The target is arsenate reductase from Paenalcaligenes hominis: MTKIYHNPRCSKSRAALDMLNQRDLNPEVILYLQDPPSVEQLQQLVAKSNASLLDLVRTNESIFTELNLAAASEAELYKAVAAHPILLNRPIVETAKGVRLGRPIEAIDDIL

The starting antibody Fv, numbered sequentially along each chain: VH: DVQLQESGPGLVKPSQSLSLTCTVTGYSFIFLGQWNWIRQFPGNKLEWMGYIDLGPDKDYNPSLKSRISITRDTSKNQFFLQLNSVTTEDTATYYCAIDYGHTSYWGQGTLVTVSA VL: DIVLTQSPTIMSVSPGEKVTLTCSASSSIISLVMYWYQQKPGSSPKVWIYSASKLASGVPARFSGSGSGTSYSLTISSMEAEDAASYFCLQFAQLPDTFGGGTKLELK

The two are predicted to dock like this:
């Protein structure tokens, strides 16, 4: 089972989807800007990723700075990302082996 | 309640630049998605022109890429369209739109006529 | 660019009749990125059907959407006067986003 948290306007996200399709992995595509993950879903992604939620967030975004998320508790950060999915970095790929942010795209190979 | 309003000149001469402002009200800036310009030609054809998001991400329709610039000012909840070197074929109603969830919030549109 | 072709360009329909509007894509796309917009004269377009088959908030149940790959449709089970409008399909599978040419639905 393969899932990709996808943004069609992002070239790296499109490249990751293309790579998964070329390998015939039939990924379930999740348009996370339209269907944002819940706090619970984010917690599950982070648990499989060997990373913190902060490592999956676009920390150079103005909304991150405007909401002072660098000083936020972990619980506050989860709520902020669930409410503002533009904060989530992309692409994120999930398999039975784990979760990776495809930046660089080669990181996805670790869980295929 | 989110409202978008386009503003700018309604008449532009050929070879000049078209400049429009989209002002967003009725919601805090935290209702931030992807910010688009779309135009509708006489005869009703719709064309996506480009977008900008809260970060550095933007992209333009390749048909316009040499002439278009989209920028924003988050402190004022505004974003801007500049289209250079216009011709009469750029006569259209221009819309700003914000994508959020499964819907888009659109302005009422502003007609820009390009004529000598 | 992915070209969306809508047919017919204009359709005149009597009240109570079933309406089917079509949208063909020049290449296969996932249905999640296929939207339909309704536009009435003097107003901006509104999302009417999202992800090929899901009704936007407030859309009457007589509307439905279907399709996959290169072939999509919007159906009105029984035409009402308020349904007279232009309908556009949109894809955002890859840039640029593209709209179909639209179908103007008129009440006969």
């Amino acid at each position: 089972m393969t899932k990709i948290y996808h943004n069609p306007r992002c070239s790296k996200s499109r490249a990751a989807l293309d790579m998964l399709n070329q390998r015939d992995l039939n990924p379930e595509v999740i348009l996370y800007l339209q269907d944002p993950p819940s706090v619970e879903q984010l917690q599950q992604l982070v648990a499989k990723s060997n990373a913190s939620l902060l490592d999956l967030v676009r920390t150079n975004e103005s909304i991150f700075t405007e909401l002072n998320l660098a000083a936020a508790s972990e619980a506050e950060l989860y709520k902020a990302v669930a409410a503002h999915p533009i904060l989530l970095n992309r692409p994120i790929v999930e398999t039975a082996k784990g979760v990776r942010l495809g930046r660089p795209i080669e990181a996805i190979d670790d869980i295929l | 309640d989110v409202q978008l309003q386009e503003s700018g000149p309604g008449l532009v001469k050929p070879s000049q630049s078209l400049s429009l402002t989209c002002t967003v009200t009725g919601y805090s800036f935290i209702f931030l998605g992807q910010w688009n310009w779309i135009r509708q030609f006489p005869g009703n054809k719709l064309e996506w022109m480009g977008y900008i998001d809260l970060g550095p991400d933007k992209d333009y329709n390749p048909s316009l890429k040499s002439r278009i610039s989209i920028t924003r000012d988050t402190s004022k909840n505004q974003f801007f369209l500049q289209l250079n070197s216009v011709t009469t074929e750029d006569t259209a109603t221009y819309y700003c739109a914000i994508d959020y969830g499964h819907t888009s919030y659109w302005g009422q549109g502003t007609l820009v006529t390009v004529s000598a | 660019d992915i070209v969306l072709t809508q047919s017919p360009t204009i359709m005149s329909v009597s009240p109570g009749e079933k309406v089917t509007l079509t949208c063909s894509a020049s290449s296969s796309i996932i249905s999640l990125v296929m939207y339909w917009y309704q536009q009435k004269p003097g107003s901006s377009p509104k999302v009417w059907i999202y992800s090929a088959s899901k009704l936007a908030s407030g859309v009457p149940a007589r509307f439905s959407g279907s399709g996959s790959g290169t072939s999509y449709s919007l159906t009105i089970s029984s035409m009402e006067a308020e349904d007279a409008a232009s309908y556009f399909c949109l894809q955002f599978a890859q840039l640029p986003d593209t709209f179909g040419g639209g179908t103007k639905l008129e009440l006969k």

All structures and binding effects here are computed predictions, not measurements.

Q: What happens with heavy-chain I30V and light-chain F92I?

A: Predicted affinity is far lower. Heavy-chain I30 has no steady target contact, whereas light-chain F92 rests against target P8 and L31. Losing that broad ring may matter, but the mutant cannot be placed confidently, so the cause is uncertain.

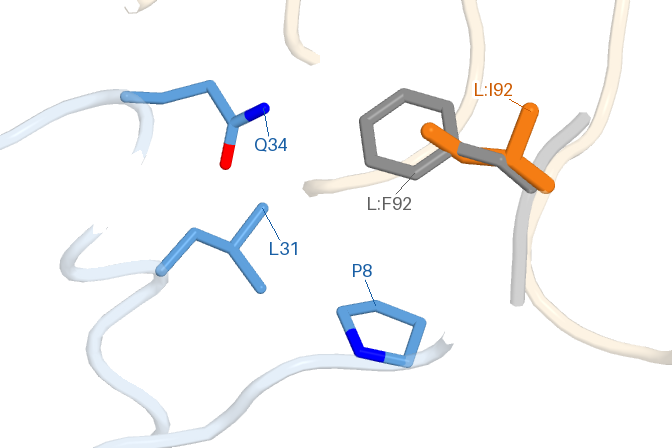
Light-chain F92I, overlaid on the earlier pose near target P8, L31 and Q34, with the old side chain gray, the new one orange and target residues blue. Here and below, any dashes link polar atoms that lie close in one sampled model; the text goes by what most predictions agree on, which may be fewer bonds.

Q: How about heavy-chain Y51Q with light-chain L32V?

A: The pair is predicted to be very damaging. Glutamine keeps tyrosine's contact with target R9 and adds a hydrogen bond to its backbone, while valine still meets target V29 and L31. However, the pose shifts, and heavy-chain L32 and L54 lose contacts with target I63 and S62, respectively, which may outweigh the gains.

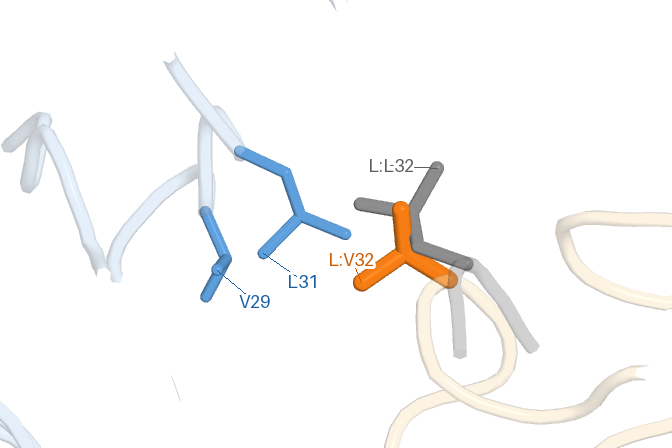
Light-chain L32V beside target V29 and L31.

Q: What do heavy-chain L54P and light-chain L32Y do?

A: They sharply lower predicted affinity, leaving no reliable pose. Heavy-chain L54 lies against target I63 and hydrogen-bonds through its backbone to target S62. Proline could distort that backbone, and tyrosine may fit poorly where leucine meets target V29 and L31.

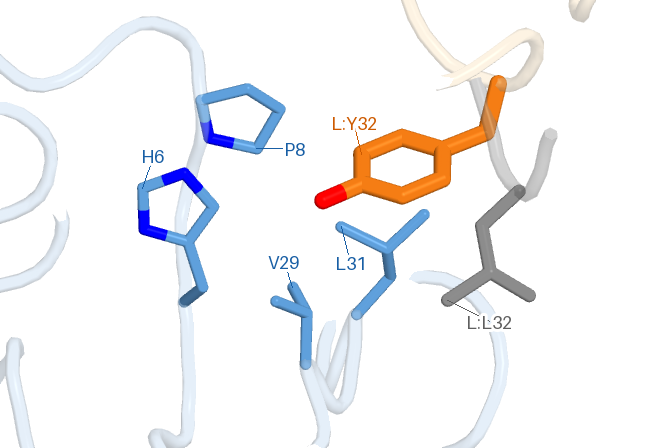
Light-chain L32Y near target H6, P8, V29 and L31.

Q: Suppose aromatic replaces aromatic, with heavy-chain Y100F and light-chain F92W?

A: Predicted affinity is again much lower. Heavy-chain position 100 loses only a glancing contact with target A83, and tryptophan still covers target P8 and L31. Nearby, though, heavy-chain H102 loses its hydrogen bonds to target D35 and the backbone of target Q34, a plausible cost.

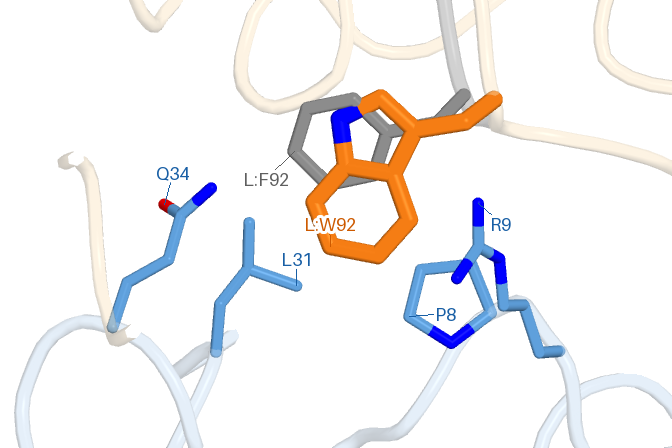
Light-chain F92W among target P8, R9, L31 and Q34.

Q: How does the mutant with heavy-chain F29K and light-chain V33Q fare?

A: It is predicted to be severely damaging. Lysine grazes target H84, where phenylalanine had no steady contact, and glutamine presses on target L31, which valine only brushed. These contacts do not explain the loss; the hydrophobic originals may support the antibody's own loops.

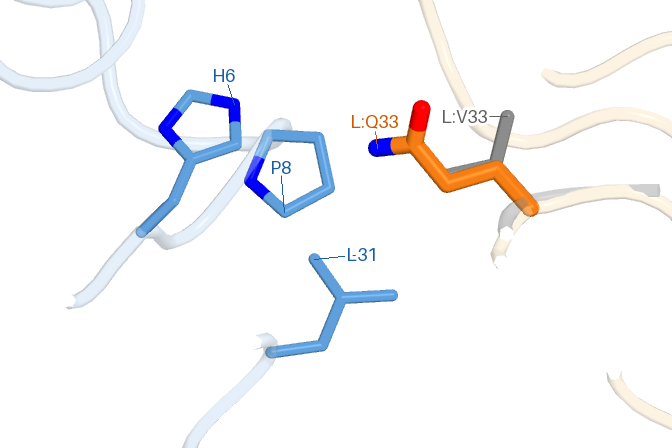
Light-chain V33Q near target H6, P8 and L31.

Q: What about heavy-chain L54N with light-chain L32F?

A: Predicted affinity is lower. Asparagine trades leucine's contacts with target S62 and I63 for a hydrogen bond to target E61. Phenylalanine keeps target V29 and L31 and also reaches H6 and P8. But the pose moves, and target R9 loses its side-chain hydrogen bonds with heavy-chain Q34 and N36 and its contact with heavy-chain Y51. The new contacts apparently do not compensate.

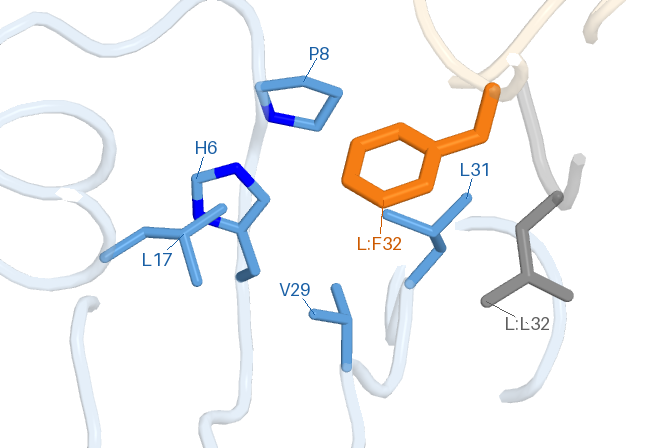
Light-chain L32F among target H6, P8, L17, V29 and L31.

Q: What follows from heavy-chain P56G and light-chain Y35S?

A: A large fall in predicted affinity, with no dependable pose. The proline only skims target R58 and E61, and the tyrosine target Q34. Their role may be structural, since proline stiffens a loop and tyrosine fills space that serine cannot.

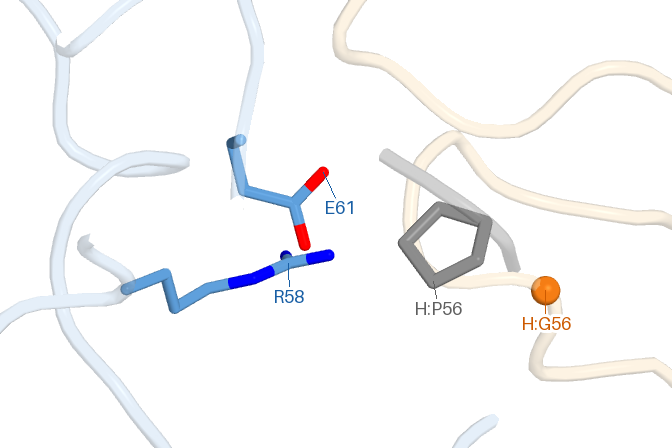
Heavy-chain P56G near target R58 and E61.

Q: And two neighboring light-chain swaps, F92L and A93G?

A: Together they are predicted to be highly damaging. Leucine only grazes target P8 and Q34, giving up the ring's firm contact with P8 and L31, while glycine loses alanine's faint touch on target R14. Light-chain Y35 gains a hydrogen bond to target Q34, but heavy-chain G55 loses one to target E61. Poorer hydrophobic coverage probably contributes.

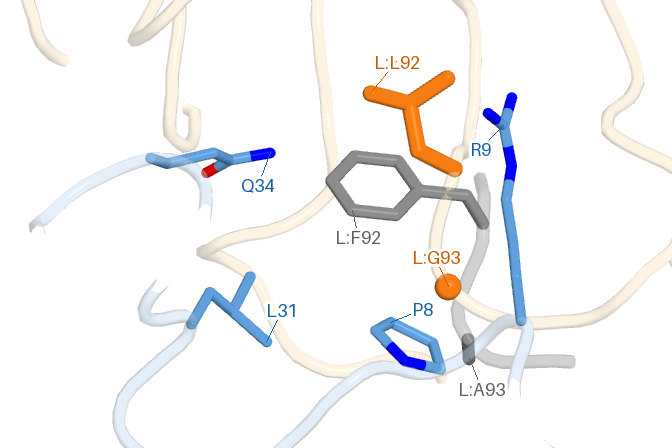
Light-chain F92L and A93G near target P8, R9, L31 and Q34.

Q: Where do heavy-chain L54W and light-chain A93N lead?

A: They are predicted to be tolerated, with essentially no change. Tryptophan keeps target I63 and adds packing and a hydrogen bond with target E66, while heavy-chain G55 takes over backbone bonding to target S62. Asparagine, like alanine, hardly touches the target. Heavy-chain L32 loses target I63, so gains and losses may cancel. The starting sequence remains the best design so far.

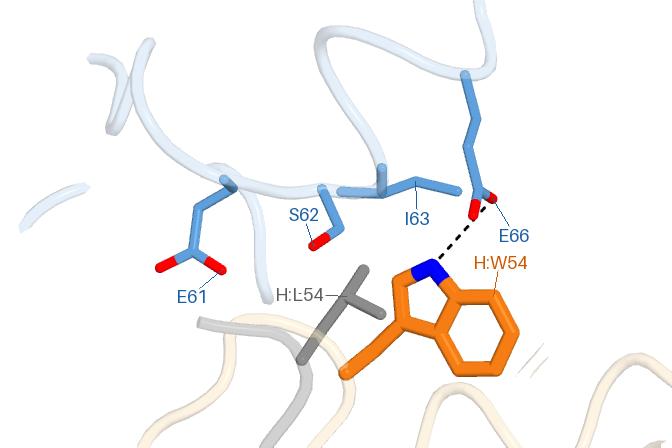
Heavy-chain L54W beside target E61, S62, I63 and E66.

Q: What comes of heavy-chain F31L and L32W?

A: Predicted affinity is higher, and both swaps carry forward. Neither residue at heavy-chain position 31 steadily contacts the target. At 32, tryptophan keeps leucine's contact with target I63 and extends to target H84. A broad ring plausibly suits this largely hydrophobic patch, though neither swap is tested alone.

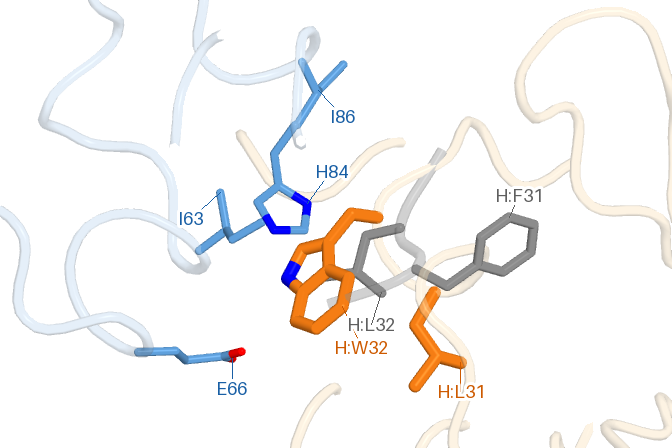
Heavy-chain L32W and F31L near target I63, E66, H84 and I86.

Q: From there, what do heavy-chain L54D and light-chain F92A do?

A: Predicted affinity drops steeply against the best design so far. Where leucine made one backbone hydrogen bond to target S62, aspartate bonds to both S62 and the I63 backbone, but brings negative charge close to target E61. Alanine loses target L31 and scarcely reaches P8. Repulsion and lost packing could both contribute.

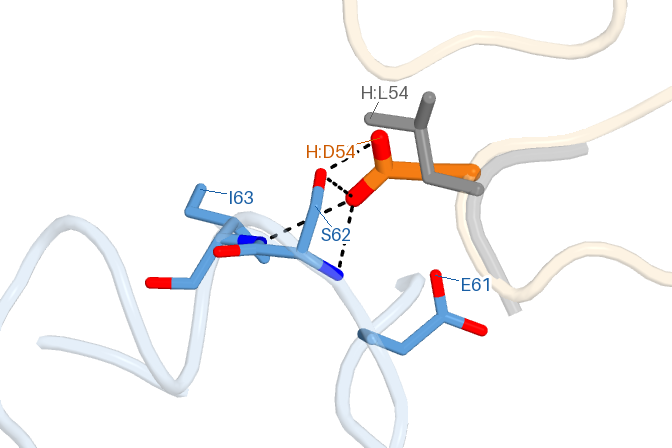
Heavy-chain L54D beside target E61, S62 and I63.

Q: How about heavy-chain D53W with light-chain V33Y?

A: This mutant is predicted to be very damaging, and its pose is unresolved. The aspartate forms a salt bridge with target R58 and touches I86; the valine just brushes target L31. Tryptophan removes the charge, and either bulky ring might crowd the interface.

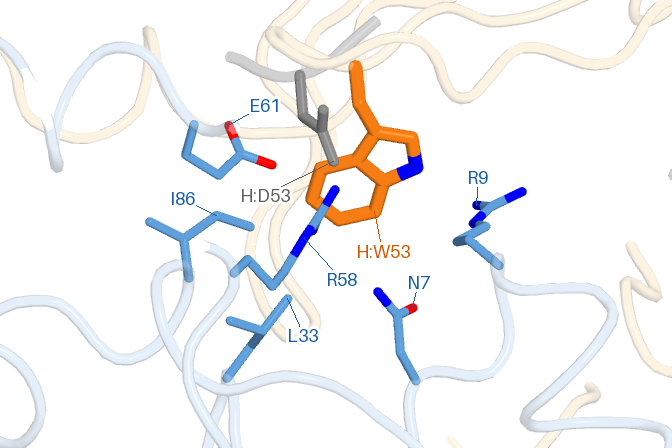
Heavy-chain D53W among target N7, R9, L33, R58, E61 and I86.

Q: What is the effect of heavy-chain Y51R and D57E?

A: Predicted affinity is far lower. Arginine, like tyrosine, lies against target R9, but sets positive charge beside positive charge, and R9 loses heavy-chain N36 and light-chain L95 as partners. Aspartate forms salt bridges with target R58 and R90, whereas the longer glutamate keeps only R90. Both changes look electrostatically unfavorable.

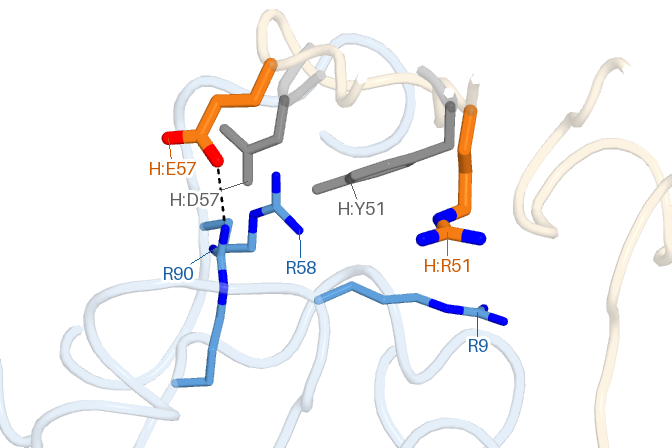
Heavy-chain D57E and Y51R near target R9, R58 and R90.

Q: What happens with light-chain I30L and V33A?

A: The pair is predicted to be advantageous and joins the best design so far. Local contacts explain little: leucine meets target V29 as isoleucine did, and alanine grazes target L31 as valine did. Farther away, heavy-chain G55 gains backbone hydrogen bonds to target S62 and I63 as heavy-chain L54 loses its own, suggesting that the antibody settles slightly differently.

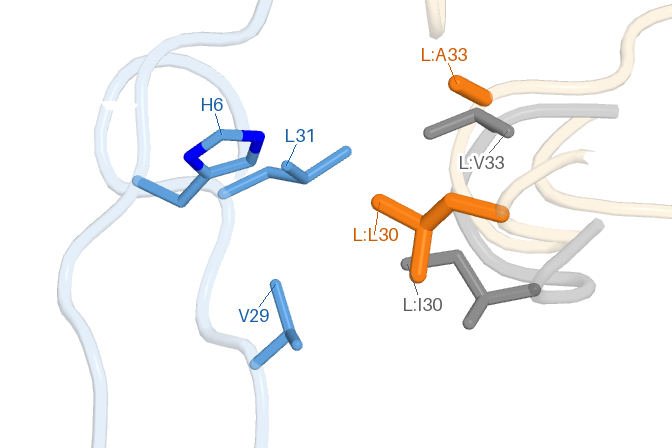
Light-chain I30L and V33A near target H6, V29 and L31.

Q: And heavy-chain G55L with G101R?

A: Predicted affinity is higher, so both are kept. Leucine preserves glycine's backbone bonds to target S62 and I63 while adding contact with R58, E61 and I86. Where glycine skimmed target L33 and Q34, arginine lies against target P36 and P85, without a salt bridge. Heavy-chain D53 loses target R58 and I86, but the added packing seems to outweigh that.

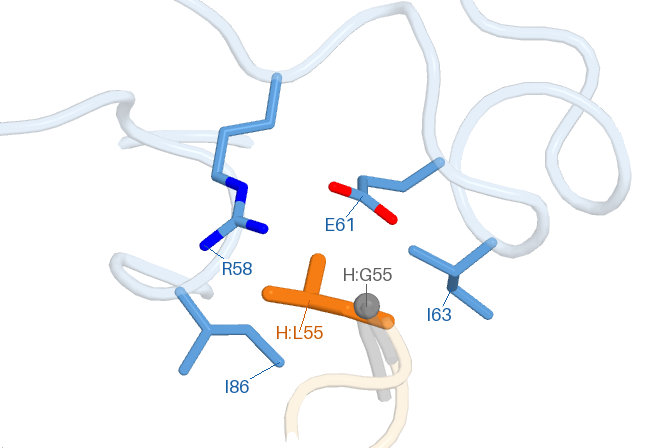
Heavy-chain G55L among target R58, E61, I63 and I86.

The best design overall carries heavy-chain F31L, L32W, G55L and G101R and light-chain I30L and V33A, with a confidently modelled interface and far higher predicted affinity than the start: VH: DVQLQESGPGLVKPSQSLSLTCTVTGYSFILWGQWNWIRQFPGNKLEWMGYIDLLPDKDYNPSLKSRISITRDTSKNQFFLQLNSVTTEDTATYYCAIDYRHTSYWGQGTLVTVSA VL: DIVLTQSPTIMSVSPGEKVTLTCSASSSILSLAMYWYQQKPGSSPKVWIYSASKLASGVPARFSGSGSGTSYSLTISSMEAEDAASYFCLQFAQLPDTFGGGTKLELK

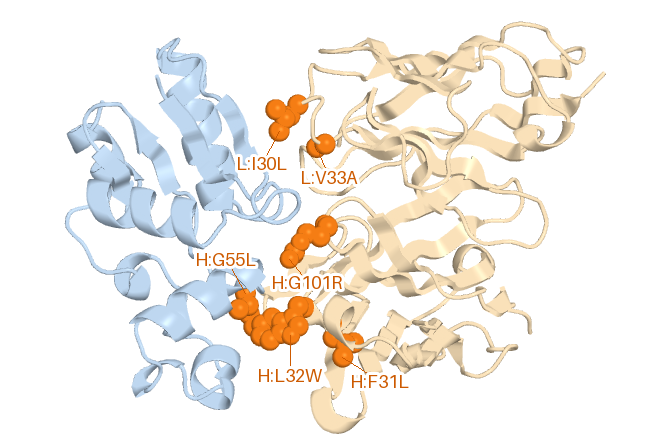
The final complex, with the target pale blue, the binder pale orange and side chains that differ from the start as orange spheres.

What does this target want? The predictions favor surrounding target R9 with acids (heavy-chain D99, light-chain D97), hydrogen-bonding partners (heavy-chain Q34 and N36) and packing side chains (heavy-chain W48 and Y51, light-chain L95). Heavy-chain D57 pairs with target R58 and R90, and heavy-chain H102 hydrogen-bonds to target Q34 and D35.

They also favor added bulk on the heavy chain: W32 against target I63, L67, H84 and I86, L55 beside I86 with its backbone bonded to S62 and I63, and a long side chain at 101 across target P36 and P85. On the light chain, they favor leucines at 30 and 32 and phenylalanine at 92 over the patch formed by target P8, V29 and L31, with a small residue at 33.

The predictions argue against positive charge beside target R9, extra negative charge beside target E61, and replacing light-chain L32 or F92 or heavy-chain P56. Because every mutant pairs two swaps, these preferences remain inferences.